# Substitutions in a minibinder against a sulfurtransferase

The target, a sulfurtransferase from Pseudomonadota: MEIILDKNGHLIDKEAWNLQVANQLAQTDNLKLTKQHEQIILAVRAIFEETGDTPPMRLLIKVLRQQLDDSIDSRYLYRLFPDGPVRLCSKYAGLPKPKHCM

The starting binder, 70 residues long: GPSEEDEEYFEDLEFLLRLIRRSPDRKFYRNIFRSYAREIIQYFKKRGESSEFKPLAEELLEELEEEEEQ

Folding the sequences together gives this model.
């Protein structure tokens, strides 16, 4: 599958995205996606599709606590997505660079 | 300019309005965010009636009340 990225490493055609693409993007950062990663990436995509924007981490956590596990917090997200959970999730979700840069 | 807390609450308020208005799953997000949305609304009410964020907070309150009517 051809993957066309912009200069920030984000997918240009969001409609070409699937979980295989997400894994390929994560490999460029030496990160192997688990089911936990995939669930979070899908949640971010769903919110983006509804709002046109990625959620700030505070709001994402509230969604994930309801959808997945009430114990989820920022430490959990940084463990799965080092250096910037919202930034890495948006990248692996095939979405534009978020305004919050986290 | 506005404080860091004002800006964070404003960003959350604006995002919540878009999410609640546009989502086909509004009831889901209203349930998740009802308490936090009311916290934001109370925060801006305490900042006074001249706050430029008050009209947006009132819009969010209207969206929450629509759900309660159902």
């Amino acid at each position: 599958m051809e993957i066309i990225l912009d200069k920030n490493g984000h997918l240009i055609d969001k409609e070409a995205w699937n979980l295989q693409v997400a894994n390929q993007l994560a490999q460029t950062d030496n990160l192997k996606l688990t089911k936990q990663h995939e669930q979070i990436i899908l949640a971010v995509r769903a919110i983006f599709e509804e709002t046109g924007d990625t959620p700030p981490m505070r709001l994402l956590i509230k969604v994930l606590r309801q959808q997945l596990d009430d114990s989820i917090d920022s430490r959990y997200l940084y463990r799965l997505f080092p250096d910037g959970p919202v930034r890495l999730c948006s990248k692996y979700a095939g979405l534009p660079k978020p305004k919050h840069c986290m | 300019g506005p404080s860091e807390e004002d800006e964070e609450y404003f960003e959350d308020l604006e995002f919540l309005l878009r999410l609640i208005r546009r989502s086909p799953d509004r009831k889901f997000y209203r349930n998740i965010f009802r308490s936090y949305a009311r916290e934001i609304i109370q925060y801006f009410k305490k900042r006074g009636e001249s706050s430029e964020f008050k009209p947006l907070a009132e819009e969010l309150l209207e969206e929450l009340e629509e759900e309660e009517e159902q």

The site on the target combines helical residues (I47, E50, T51, R58, L59, K62, V63, Q66 and Q67) with a loop running from D53 to P56. The binder's first helix lies against this loop and the target's T51, R58 and L59, while its second covers the stretch from L59 to Q67.

All structures and binding outcomes here are computed, not measured. Each step alters the reference, the best design so far, and is compared with it. Residues belong to the binder unless assigned to the target.

## Step 1: R to V at position 22, S to T at position 23

The V22/T23 variant is predicted to bind less strongly. R22, ending the first helix, hydrogen-bonds to the backbone of target T51, and S23, in the following loop, to target E50. Both replacements only graze the target, and Y29 also loses its bond to target E50. These losses may explain why the reference stays.

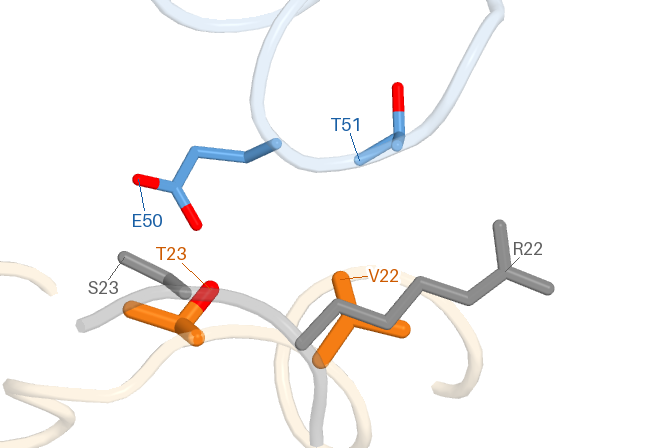
Positions 22 (R to V) and 23 (S to T) beside target E50 and T51, with old side chains gray, new ones orange and target residues blue. Dashes in these pictures mark polar contacts in a single prediction; the text goes by what most predictions agree on, which may be fewer bonds.

## Step 2: F to H at position 15, L to F at position 19, F to L at position 28

These substitutions are predicted to destabilize the complex. F15 nestles among target I47, T51, L59 and the loop, whereas the more polar H15 retains only target P56. F19 still meets target T51, but L28 largely gives up the contact F28 has with target Q66 and Q67. Lost aromatic packing is a plausible cause.

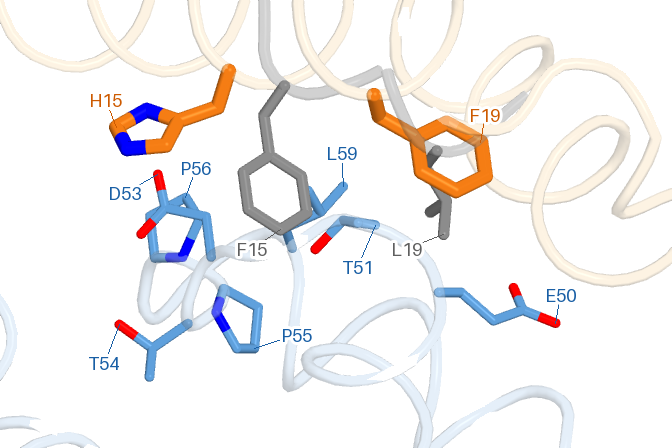
F to H at position 15 and L to F at position 19, near target T51, P56 and L59.

## Step 3: E to N at position 8, I to V at position 32

With N8 and V32, the binder is expected to hold the target more tightly. N8 trades a salt bridge with target R58 for a backbone hydrogen bond to it. In the second helix, the smaller V32 keeps the packing against target K62, V63 and Q66. Either change could be responsible, and both enter the reference.

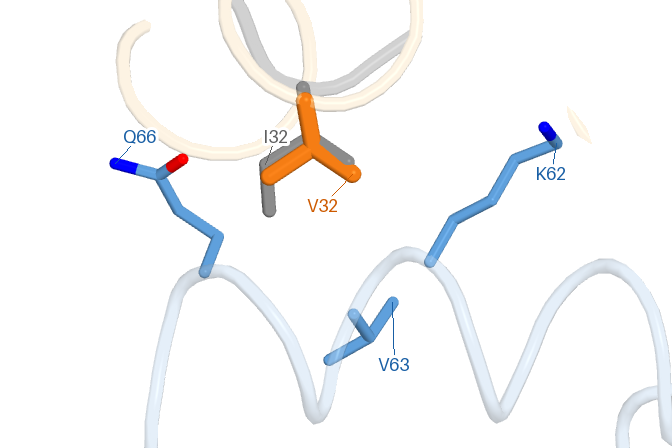
I to V at position 32, beside target K62, V63 and Q66.

## Step 4: S to T at position 23, F to Y at position 33, Y to R at position 36

This variant loses heavily on predicted affinity. No reliable bound structure emerges, so only the old contacts offer clues. S23 bonds to target E50, while F33 and Y36 cover target L59 and K62. An added hydroxyl may suit that greasy surface poorly, and arginine could repel the lysine.

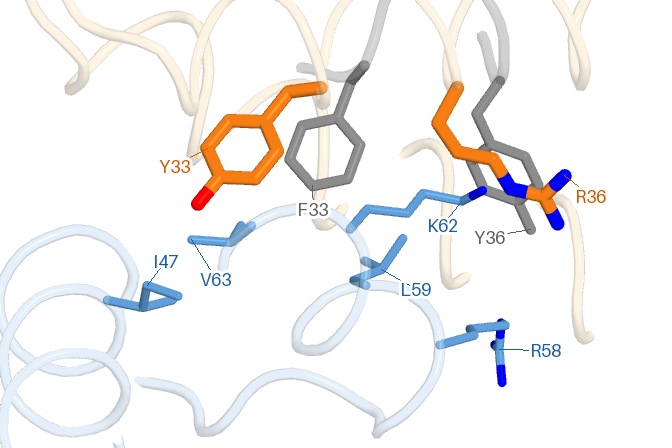
F to Y at position 33 and Y to R at position 36, overlaid on the earlier pose near target L59, K62 and V63.

## Step 5: F to I at position 15, V to E at position 32

Interaction with the target is strongly disfavoured in the prediction, which finds no dependable docking. Isoleucine lacks the flat ring that F15 lays against the target loop, and glutamate brings charge to where V32 touches target V63. Either could spoil the fit.

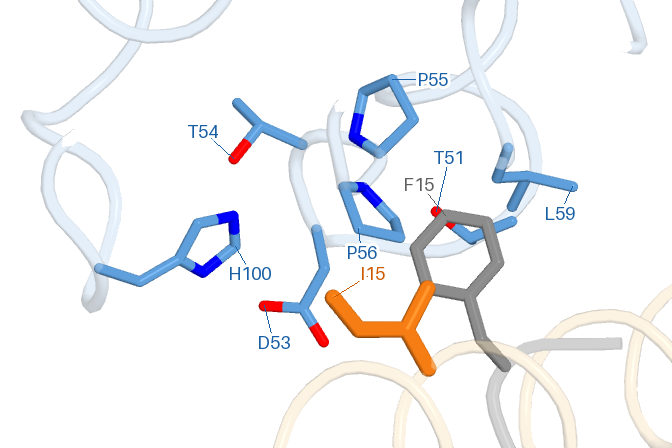
F to I at position 15, with target T51, P55, P56 and L59.

## Step 6: F to L at position 10, R to I at position 18, R to K at position 26

The L10/I18/K26 variant is predicted to bind more strongly and becomes the reference. R18 bonds to the backbone of target T51 and pairs with target D53; I18 simply packs against that threonine. Positions 10 and 26 make no lasting target contact before or after. The new hydrophobic contact is an attractive explanation, but indirect effects of the other substitutions remain possible.

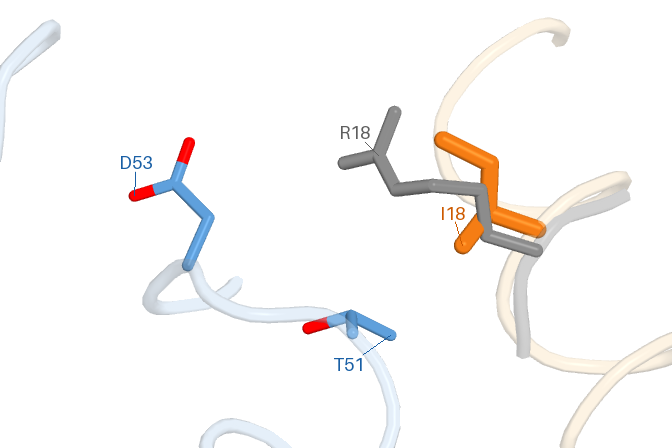
R to I at position 18, beside target T51 and D53.

## Step 7: N to S at position 8, P to N at position 24, F to R at position 33

The predicted outcome is a greatly destabilized complex with no well-defined arrangement. In the reference, N8 touches target R58, P24 touches target E50, and F33 rests on target L59, K62 and V63. Arginine at 33 is the chief suspect, since it brings positive charge to a largely nonpolar patch beside a lysine.

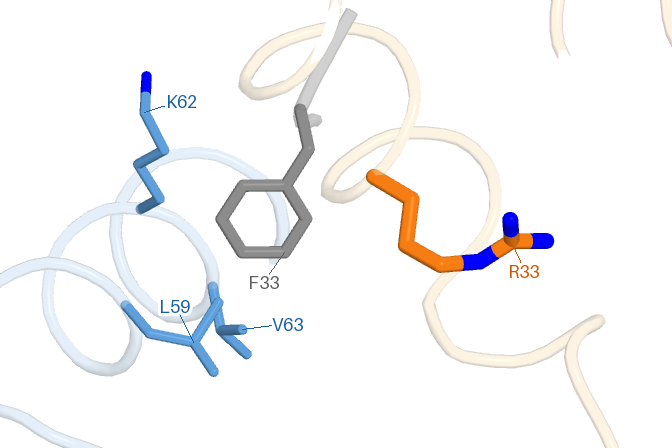
F to R at position 33, near target L59, K62 and V63.

## Step 8: Y to I at position 29, Y to R at position 36

This binder is expected to hold on far more loosely, and its placement is uncertain. The substitutions remove the rings covering target V63 (Y29) and target L59 and K62 (Y36). R36 also appears in step 4, which casts suspicion on it without isolating its effect.

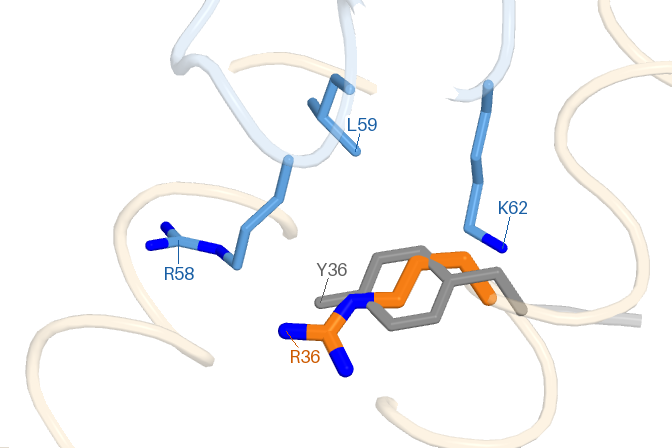
Y to R at position 36, near target R58, L59 and K62.

## Step 9: Y to H at position 29, Y to V at position 36

Against the reference, this variant loses by a wide margin on predicted affinity. The binder shifts: H29 keeps target V63, reaches target A46 and I47, and hydrogen-bonds to target E50. Meanwhile V36 keeps target K62 but loses L59, and E11 loses its salt bridge to target R58. The new contacts apparently fail to compensate.

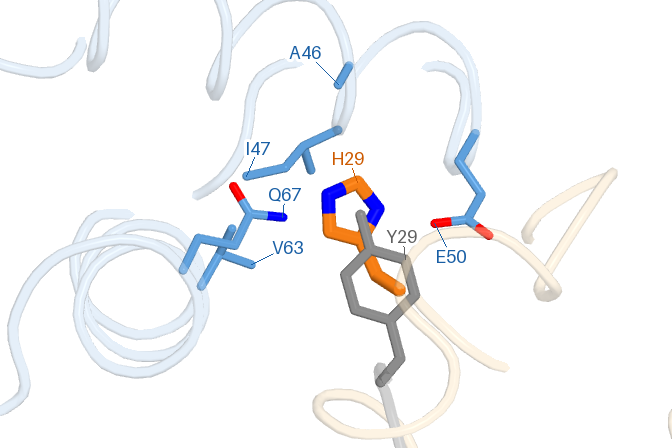
Y to H at position 29, among target A46, I47, E50, V63 and Q67.

## Step 10: D to S at position 12, F to H at position 15

Binding is predicted to be strongly disfavoured. S12 only brushes the target, forfeiting the salt bridge from D12 to target R58, and E11 loses its bridge too. H15 bonds to the backbone of target T54 but leaves target I47 and D53. Lost charge pairing and reduced packing may both contribute.

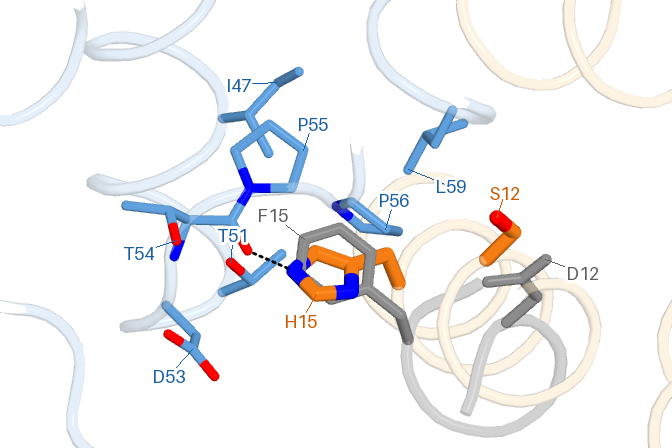
D to S at position 12 and F to H at position 15, near target T54, P56 and L59.

## Step 11: V to F at position 32, Y to W at position 36

The F32/W36 variant probably binds much less strongly, as the prediction settles on no trustworthy complex. V32 and Y36 both already lie against target K62. Enlarging them together may crowd the helices apart.

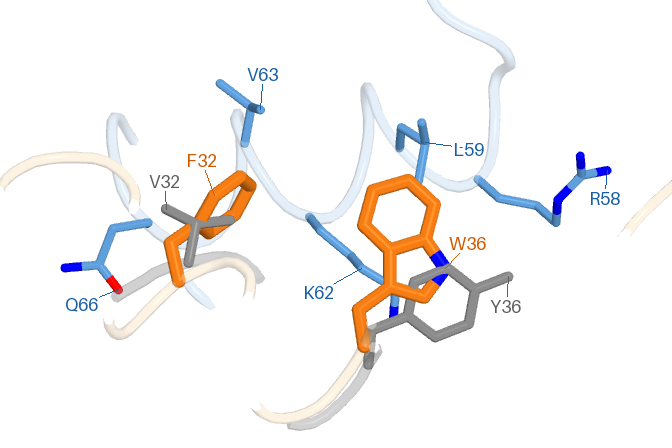
V to F at position 32 and Y to W at position 36, overlaid on the earlier pose near target L59, K62, V63 and Q66.

## Step 12: E to N at position 11, F to M at position 15

This pair destabilizes the modelled complex. N11 gives up both the packing on target P56 and the salt bridge to target R58. M15 keeps target T51, D53, P55 and L59 but misses I47, T54 and P56, suggesting that a flexible hydrophobic chain only partly replaces the ring.

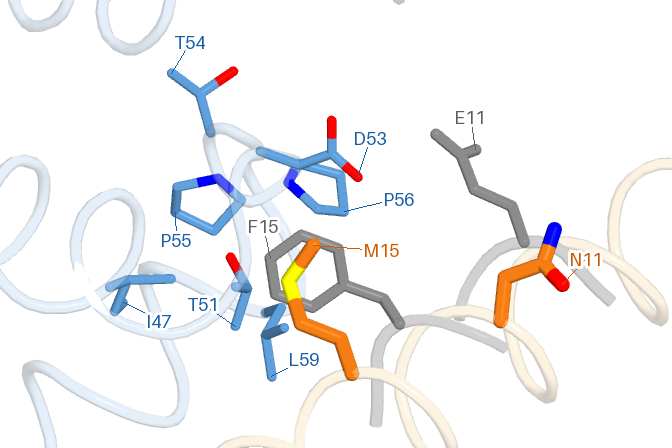
E to N at position 11 and F to M at position 15, near target T51, P55, P56 and L59.

## Step 13: F to K at position 15, L to S at position 19, F to T at position 33

The predicted grip is far looser, with no credible binding geometry. F15 and L19 normally cover target T51, and F15 and F33 cover target L59. Charged or small polar replacements probably strip too much hydrophobic surface from both helices.

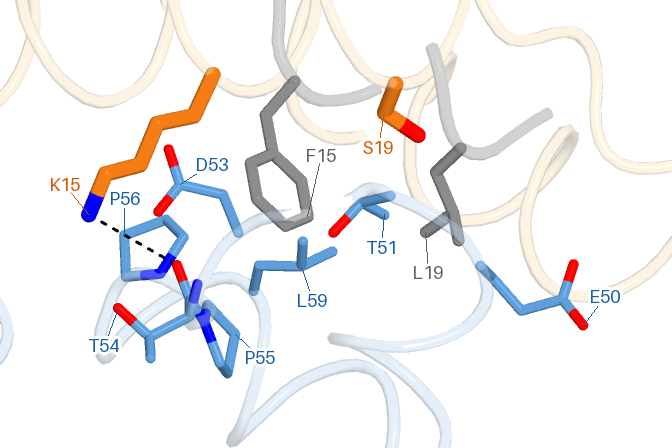
F to K at position 15 and L to S at position 19, near target T51, P55 and L59.

## Step 14: F to M at position 15, F to Y at position 28

This variant falls far behind on predicted affinity. M15 loses target I47, T51 and T54, while Y28 makes only glancing contact where F28 packs against target V63, Q66 and Q67. The drop exceeds that of step 12, hinting that the added hydroxyl is costly, although the two variants also differ at position 11.

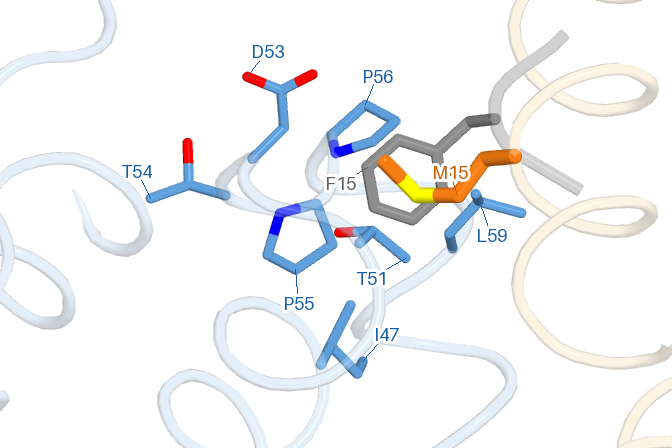
F to M at position 15, with target I47, T51, P55, P56 and L59.

## Step 15: E to L at position 11, Y to L at position 29, V to I at position 32

The interaction is expected to be heavily disfavoured, and no convincing complex forms. Isoleucine fits position 32 in the starting design. Suspicion therefore falls more on losing the charge of E11 beside target R58, or the ring of Y29 on target V63.

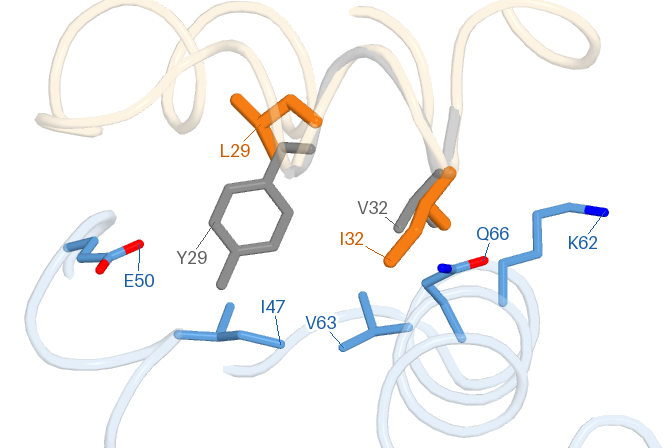
Y to L at position 29 and V to I at position 32, overlaid on the earlier pose near target K62, V63 and Q66.

## Step 16: F to S at position 28, Y to D at position 36

The S28/D36 variant is predicted to bind far less strongly, leaving its position unresolved. The second helix loses the rings facing target Q66 and Q67 at one end and target L59 and K62 at the other. Aspartate could in principle pair with the lysine, but that seems insufficient to replace the packing.

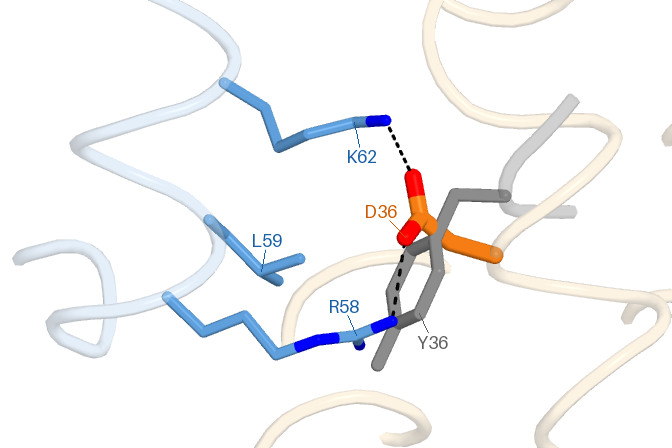
Y to D at position 36, near target R58, L59 and K62.

## Step 17: L to I at position 16, P to R at position 24

These substitutions stabilize the predicted complex, and both enter the reference. I16 packs on target L59 as leucine does, and R24 only skims target E50, where P24 packs. R22 bonds to the backbone of target T51 again, while E11 loses its contacts. The contacts do not clearly explain the gain, though arginine may be attracted to the nearby glutamate.

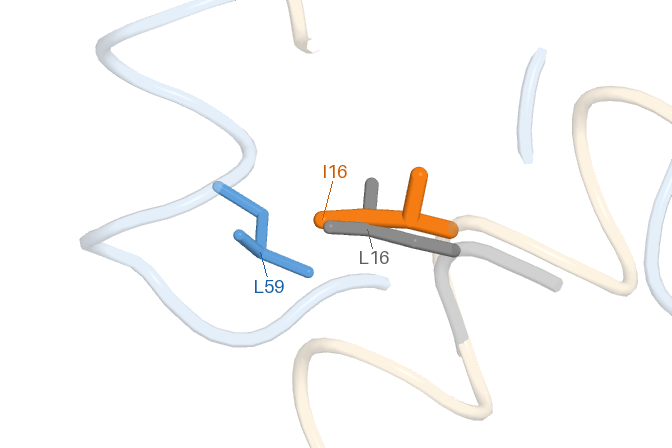
L to I at position 16, beside target L59.

## Step 18: I to L at position 16, E to S at position 49, K to V at position 54

This binder is expected to hold the target much more loosely. L16 still meets target L59, and neither position 49, in a loop, nor 54, in the third helix, has steady target contact before or after. Yet F33 slips off target K62 and V63, possibly through an indirect change in helix packing.

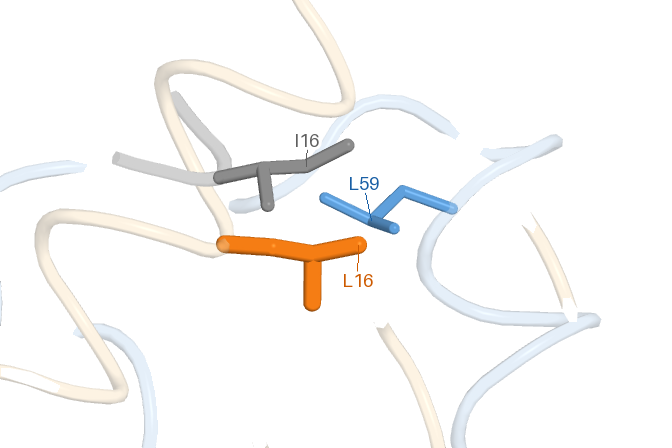
I to L at position 16, next to target L59.

## Step 19: I to L at position 16, E to A at position 69

This variant roughly ties on predicted affinity, so the reference stands. Packing on target L59 persists, and position 69, in the third helix, stays out of the interface. Leucine and isoleucine thus seem interchangeable at 16, which points toward R24 for the gain in step 17 and toward positions 49 or 54 for the loss in step 18.

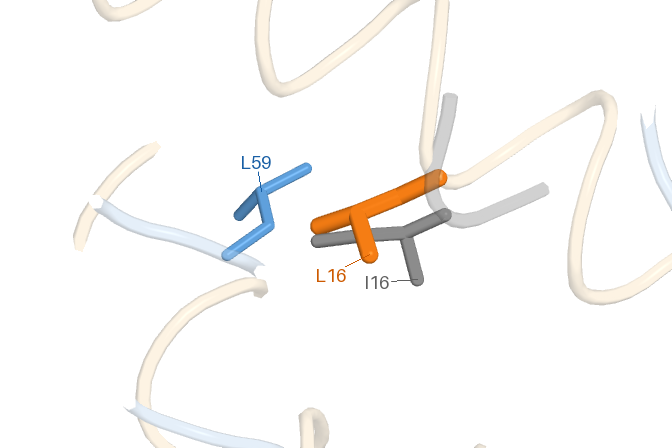
I to L at position 16, with target L59.

## The resulting design

The best design is that of step 17: GPSEEDENYLEDLEFILILIRRSRDKKFYRNVFRSYAREIIQYFKKRGESSEFKPLAEELLEELEEEEEQ

It carries N8, L10, I16, I18, R24, K26 and V32. Its interface is modelled with confidence, and it is predicted to bind far better than the starting binder.

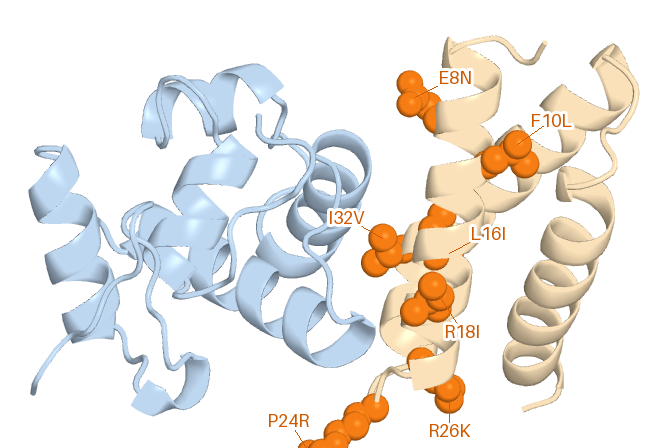
The final complex, with the target pale blue, the binder pale orange and side chains that differ from the start as orange spheres.

## What the target wants

The predictions favour a broad hydrophobic face with charge pairing at its edge. On the first helix, F15 fills the space between target I47, T51, L59 and the loop, flanked by aliphatic residues at 16, 18 and 19. D12 pairs with target R58, and R22 bonds to the backbone of target T51. On the second helix, the rings of F28, Y29, F33 and Y36 cover the target from L59 to Q67, with a compact valine at 32.

Every variant replacing one of these rings or F15 is predicted to bind worse, although each carries several substitutions, so individual blame is inferred. The predictions argue against charged or small polar residues in this core, against enlarging 32 and 36 together, and against assuming that positions outside the interface are free to change.